How does a binder grip a surface where greasy side chains lie among acidic ones? This site on AcpXL, an acyl carrier protein from Alphaproteobacteria, poses that problem: burying hydrocarbon is favorable, but stripping water from a neighboring carboxylate is costly.

The target sequence is: MTNTFDKVADIIAETSEIERDTITPESHTIDDLGIDSLDFLDIVFAIDKEFGIKIPLEKWTQEVNDGKATTEEYFVMKNLCAKIDELVAAKAR

The starting minibinder, 64 residues long, is: PKIELTYEELYRLIRFFLKEFEEGGMTEKEIYEEVKEMGLTEKNQKFVETILNFFIKQYEKKNQ

Predicted complex (target, then binder):
């Protein structure tokens, strides 16, 4: 179960030039890590493939665009991983 | 008939437009005009526009 953070952090390091050991549960994937937007899109797609899910990026971005959510809610590593775990669990039911 | 793209194709399209925007090849306005003229389903068009809007705003924020 510690696997979600490790898997996502590995994907980030493999897809971008971010050093694996700089990634923590508190890291903001958009604001803190300096991940280029193009790499971020590739990362989302790689996460979908790794976990067999479809991250609802349209919904998340729409909520942030509308001021209904913050970027931290979806894009801080610990929160992102919790959302991924929820999506994986929902698919399994 | 409207064009329906796969999930992967939608992401590649978004990535293409975002790259054009960041490299100065297309303005935000030109991108939305192109998306509207592609003949996508309404669902696909909204998917692309919503995600593009978010990342364009993040890029502009970082470049202030």
């Amino acid at each position: 179960m510690t696997n979600t953070f490790d898997k996502v952090a590995d994907i980030i390091a493999e897809t971008s030039e971010i050093e694996r050991d700089t990634i923590t549960p508190e890291s903001h994937t958009i604001d803190d890590l300096g991940i280029d937007s193009l790499d971020f899109l590739d990362i989302v797609f790689a996460i979908d493939k790794e976990f067999g899910i479809k991250i609802p990026l349209e919904k998340w971005t729409q909520e942030v665009n509308d001021g209904k959510a913050t970027t931290e809610e979806y894009f801080v590593m610990k929160n992102l991983c919790a959302k991924i775990d929820e999506l994986v669990a929902a698919k399994a039911r | 008939p409207k064009i329906e793209l796969t999930y992967e194709e939608l992401y590649r399209l978004i990535r293409f437009f975002l790259k054009e925007f960041e490299e100065g090849g297309m303005t935000e306005k030109e991108i939305y005009e192109e998306v509207k003229e592609m003949g996508l389903t309404e669902k696909n068009q909204k998917f692309v526009e919503t995600i593009l809007n978010f990342f364009i705003k993040q890029y502009e924020k970082k470049n202030q």

The binder meets the target through its first and third helices. Every structure and binding outcome here is computed, and none is measured. Each mutant is compared with the working design, the best one so far.

## Mutant 1

Is binding gained or reduced with R15K/E42P/F47E/N53L?

Prediction: Gained. Binder Lys15 keeps arginine's salt bridge to target Asp42, and binder Leu53 rests against target Asn65 where asparagine made a hydrogen bond. Binder Glu47 still meets target Glu58, while Pro42 lies off the interface. No single edit can claim the gain, and all enter the working design.

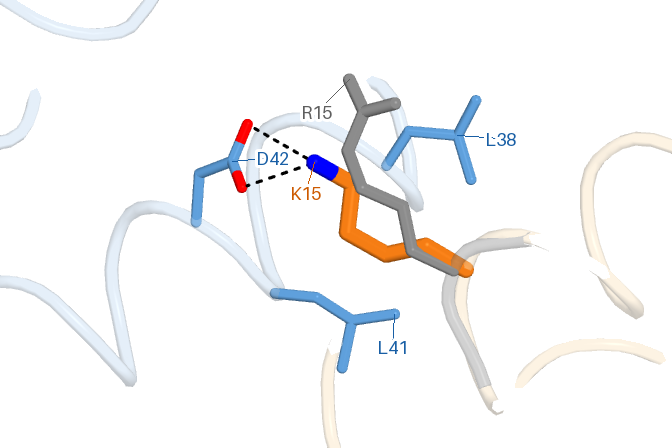
R15K beside target Leu38, Leu41 and Asp42, with the old side chain gray, the new one orange and target residues blue. Throughout, dashed lines are the polar contacts of just the one model drawn; the text goes by what most predictions agree on, which may be fewer bonds.

## Mutant 2

How does I14L/K15A/E47I/K62R change binding?

Prediction: It erodes binding. Binder Ala15 cannot pair with target Asp42 and only grazes Leu38 and Leu41. Binder Arg62 gives up lysine's hydrogen bond to the target's Ile30 backbone. Either loss could matter, whereas the other edits change few contacts. The working design stays.

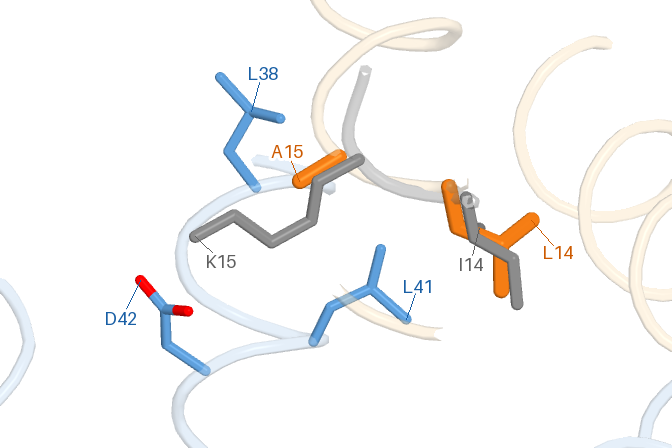
K15A and I14L near target Leu38, Leu41 and Asp42.

## Mutant 3

What happens if we go with K2P/F16Y/K19R/E20M?

Prediction: Binding improves, and these edits are kept. Binder Arg19 lies against target Leu38 as lysine did, and the other edited residues make no lasting contact. Elsewhere, binder Leu18 reaches target Ser37, and binder Lys62 hydrogen-bonds to the target's Ile35 backbone, so the benefit may be indirect.

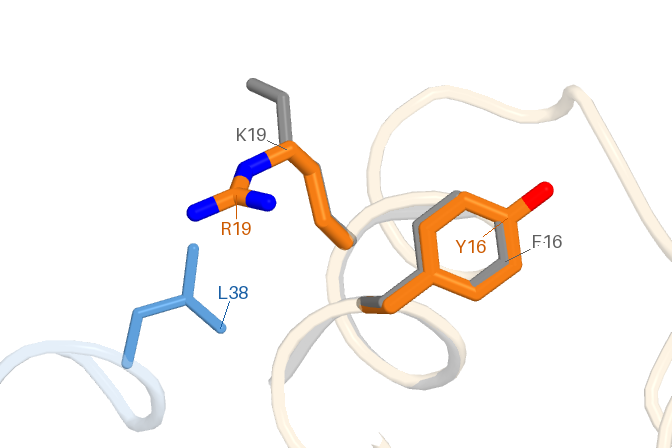
K19R and F16Y, with target Leu38.

## Mutant 4

Do we gain or lose binding with E8D/E47Q/F54D/K62R?

Prediction: We lose a great deal. Binder Phe54 nestles among target Ile30, Thr61, Val64, Thr71 and Phe75, but aspartate reaches only Thr61. A short, charged side chain in this largely nonpolar pocket is the likeliest cause, since binder positions 8 and 47 keep their partners. Nothing carries forward.

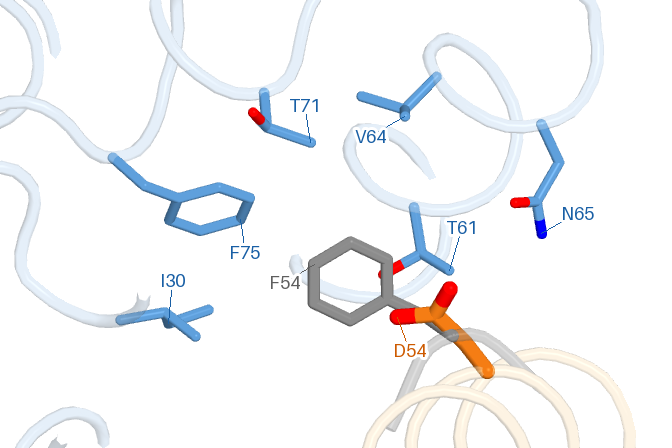
F54D among target Ile30, Thr61, Val64, Thr71 and Phe75.

## Mutant 5

What does L53R do to binding?

Prediction: It leaves binding about as it is. Binder Leu53 leans on target Asn65, which arginine only brushes. That contact apparently contributes little, and the working design retains leucine.

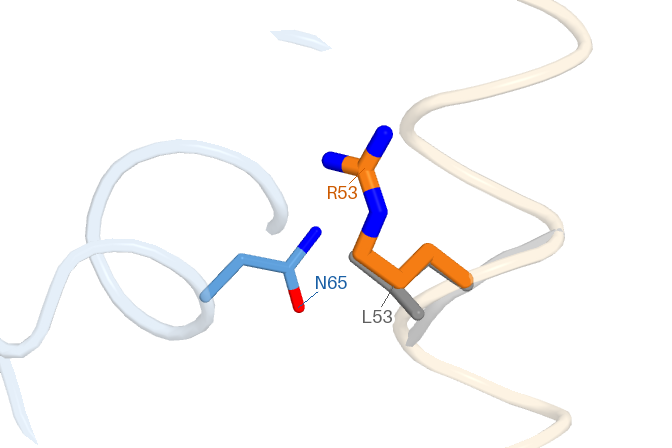
L53R beside target Asn65.

## Mutant 6

What happens to binding with Y11W/K15Y/L18S/I51F?

Prediction: It gets much weaker. Binder Trp11 holds target Leu41 but loses Val44 and Leu57, and binder Tyr15 forfeits the salt bridge to target Asp42. The binder's small Ser18 lets go of target Leu38, while its Phe51 adds target Thr61. Larger rings may fit poorly here, though the blame cannot be divided. The edits are dropped.

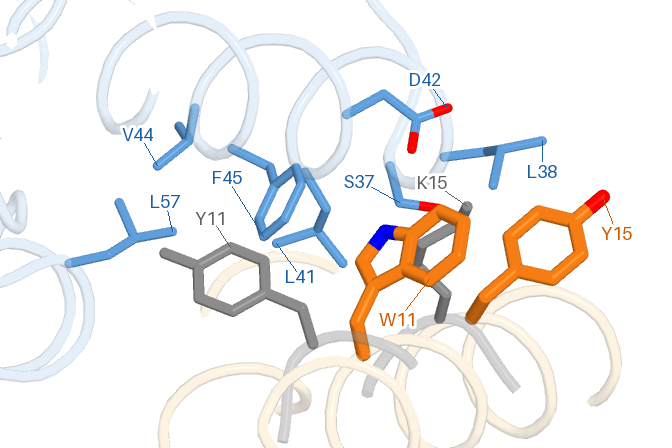
Y11W and K15Y facing target Leu38, Leu41, Asp42, Val44 and Leu57.

## Mutant 7

Is binding gained or reduced with Y7Q?

Prediction: Neither; it is roughly unchanged. Binder Tyr7 touches target Phe45 and Lys54 and hydrogen-bonds to Asp48, whereas glutamine keeps only Lys54. A well-connected residue can evidently be dispensable, perhaps because water serves the aspartate equally well. The working design stays.

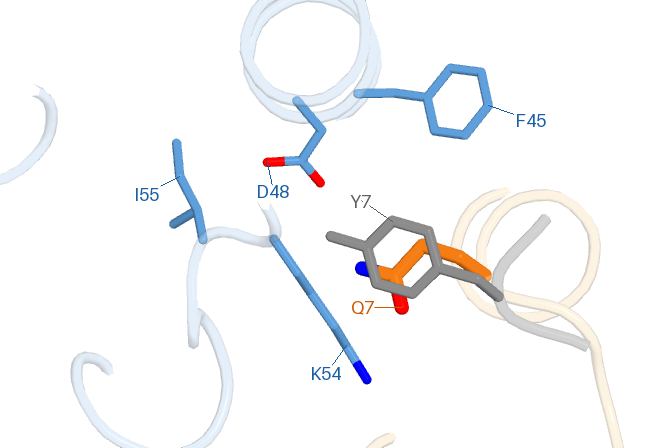
Y7Q near target Phe45, Asp48 and Lys54.

## Mutant 8

How does Y11M/K46H/F55M/Q58R affect binding?

Prediction: It erodes binding. Binder Met11 loses target Val44 and Leu57, and binder His46 trades a salt bridge with target Glu58 for hydrogen bonds. Binder Met55 adds target Ile30, and binder Arg58 pairs with target Asp31, but the losses seem to outweigh these additions. None is kept.

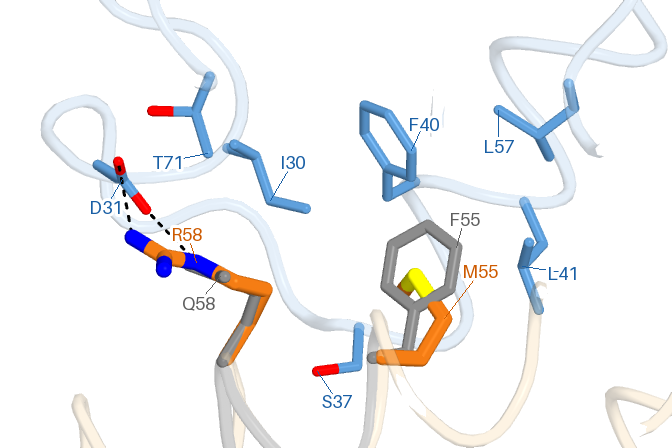
F55M and Q58R with target Ile30, Asp31, Ser37, Phe40 and Leu41.

## Mutant 9

What if we go with K15Q/L18F/K46R/I51V?

Prediction: Binding gets weaker. Binder Gln15 hydrogen-bonds to target Asp42 but cannot offset its charge as lysine does. The other edited residues keep their partners, which points toward the lost salt bridge, although binder Lys62 also loses its bond to the target backbone. The working design stands.

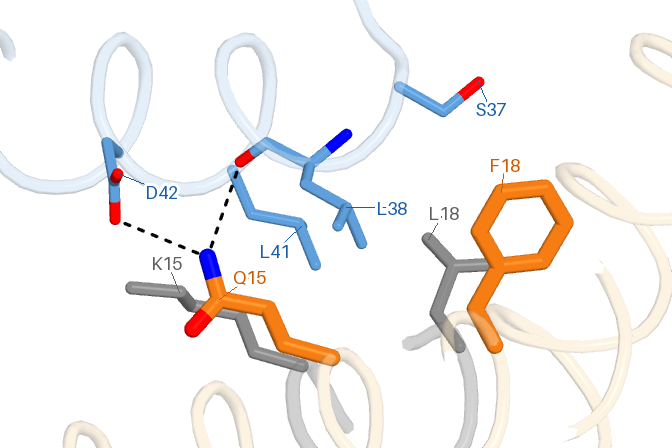
K15Q and L18F beside target Ser37, Leu38, Leu41 and Asp42.

## Mutant 10

Does I14F/F54I/Q58L/K62Y raise or reduce binding?

Prediction: It reduces binding sharply. The mutant cannot be placed reliably on the target, so its new contacts are unknown. Removing the binder's Phe54 ring from its pocket is a plausible cause, but binder Gln58 and Lys62, both touching target Ile30, are replaced too. The edits are discarded.

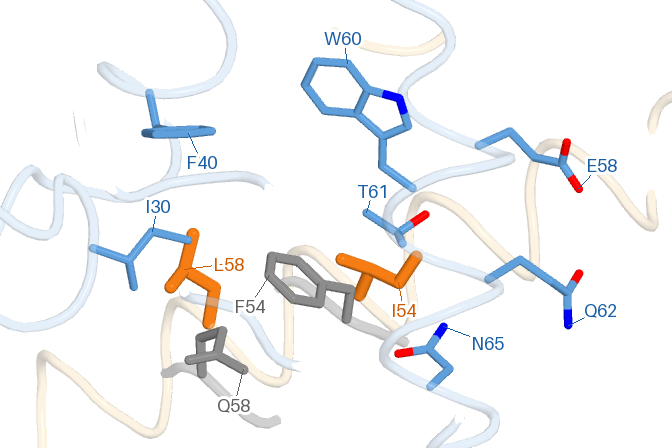
F54I and Q58L laid onto the earlier design's pose, near target Ile30, Phe40, Trp60 and Thr61.

## Mutant 11

How does Y7Q/R12E/N63H change binding?

Prediction: It boosts binding, and this becomes the working design. Binder Gln7 again keeps only target Lys54, a change that is neutral alone. Binder His63 makes no steady contact, and binder Glu12 sits near target Asp42, where like charges should repel. The contacts do not explain this gain.

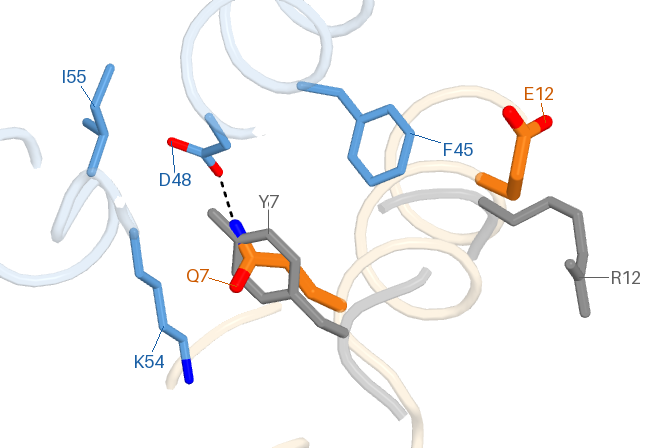
Y7Q and R12E, with target Phe45, Asp48 and Lys54.

## Mutant 12

What becomes of binding with Q7H/Y11I/T50S?

Prediction: It weakens. Binder His7 recovers target Phe45 and Asp48, but binder Ile11 touches Leu41 in place of the target's Val44, Phe45 and Leu57. Binder Ser50 makes hydrogen bonds where threonine fitted against target Glu58, Thr61 and Gln62. Lost nonpolar contact may outweigh the polar gains, and the edits are left behind.

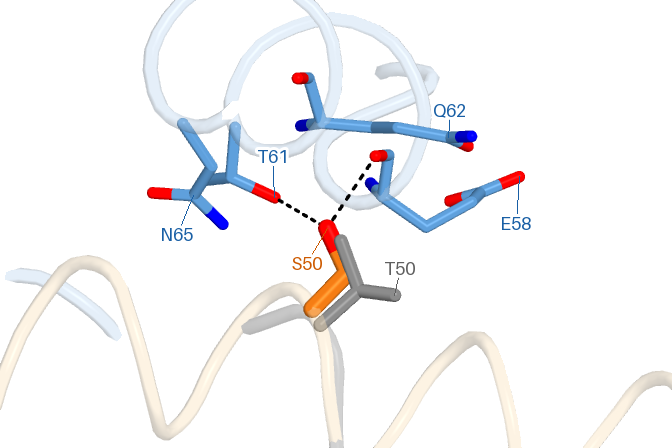
T50S beside target Glu58, Thr61, Gln62 and Asn65.

## Mutant 13

Is binding gained or reduced with K57N?

Prediction: Neither; it stays about level. Binder Lys57 has no steady partner, and asparagine merely skims target Asn65, so little seems to be at stake. Lysine remains.

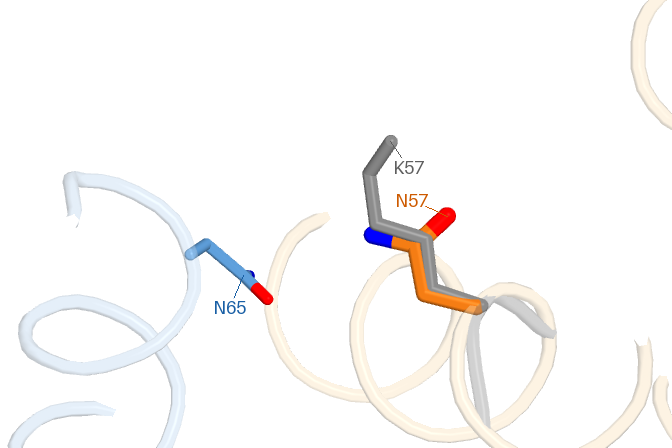
K57N near target Asn65.

## Mutant 14

How does P1G alter binding?

Prediction: It boosts binding, and glycine is kept. Neither residue at the binder's first position holds a contact with the target. Glycine makes a chain end more flexible, but the interface offers no reason for the improvement.

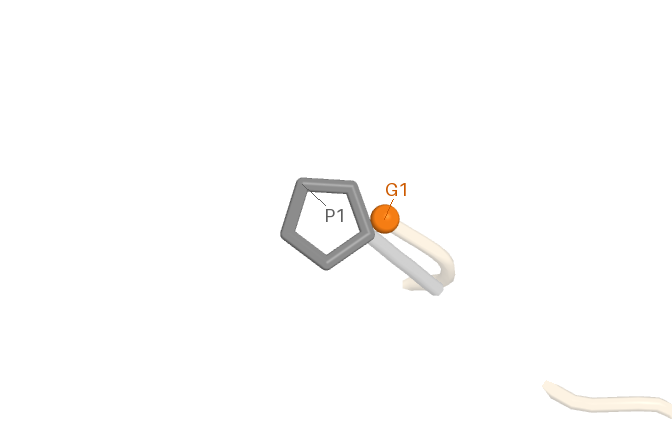
P1G, with no target residue close enough to draw.

## Mutant 15

What happens if we choose E22A/K46E/L53I/F54V?

Prediction: Binding gets far weaker. Binder Val54 reaches target Thr61 and Val64 but falls short of Ile30, Thr71 and Phe75. Binder Glu46 turns a salt bridge with target Glu58 into a meeting of like charges. Both probably hurt more than the modest changes at binder positions 22 and 53. The working design stays.

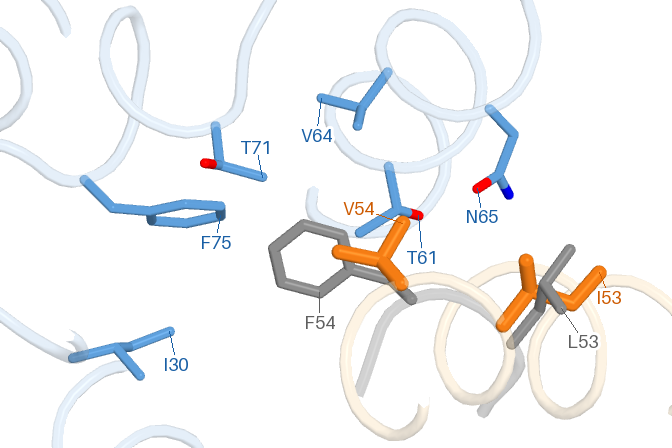
F54V and L53I with target Ile30, Thr61, Val64, Asn65, Thr71 and Phe75.

## Mutant 16

Do we gain or lose binding with E8W/K15M/I51Y?

Prediction: We lose heavily, and the edits are dropped. Binder Met15 keeps target Leu38 and Leu41 but cannot pair with Asp42, while binder Trp8 still meets target Phe45. Binder Tyr51 extends to target Thr61 as binder Tyr11 loses target Leu57, suggesting that the new ring crowds the interface.

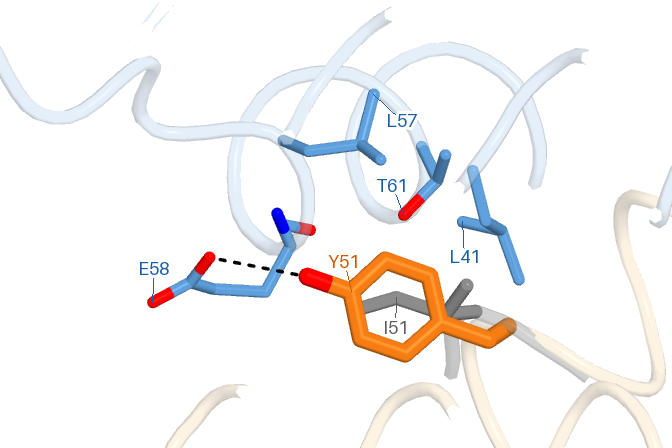
I51Y among target Leu41, Leu57, Glu58 and Thr61.

## What the target wants

The best design is mutant 14, which is predicted to bind far better than the start. It carries P1G/K2P/Y7Q/R12E/R15K/F16Y/K19R/E20M/E42P/F47E/N53L/N63H.

Its sequence is: GPIELTQEELYELIKYFLRMFEEGGMTEKEIYEEVKEMGLTPKNQKEVETILLFFIKQYEKKHQ

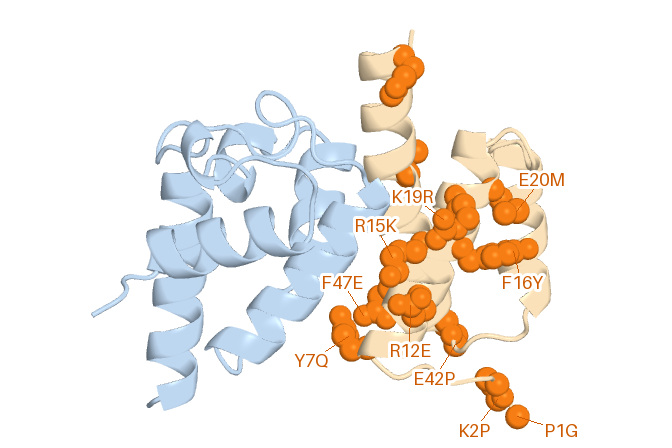
The final complex, with the target pale blue, the binder pale orange and side chains that differ from the start as orange spheres.

The predictions favor a closely fitted hydrophobic center. The binder's Phe54 fills the pocket lined by target Ile30, Val64 and Phe75, and its Tyr11 spans target Leu41, Val44, Phe45 and Leu57. Its compact, branched Thr50 and Ile51 lie along the target helix from Leu57 to Gln62, and its Phe55 covers target Phe40 and Leu41. At the flanks, the predictions favor positive charges, with binder Lys15 facing target Asp42 and binder Lys46 facing target Glu58.

On the binder, they argue against a smaller or charged residue at 54, replacing Tyr11, a ring at 51, a neutral residue at 15 and an acid at 46, although each lesson is inferred from combined edits. Positions 7, 53 and 57 tolerate the single edits tried. Every predicted gain preserves the central residues and both salt bridges, and changes mainly the rim or positions away from the target.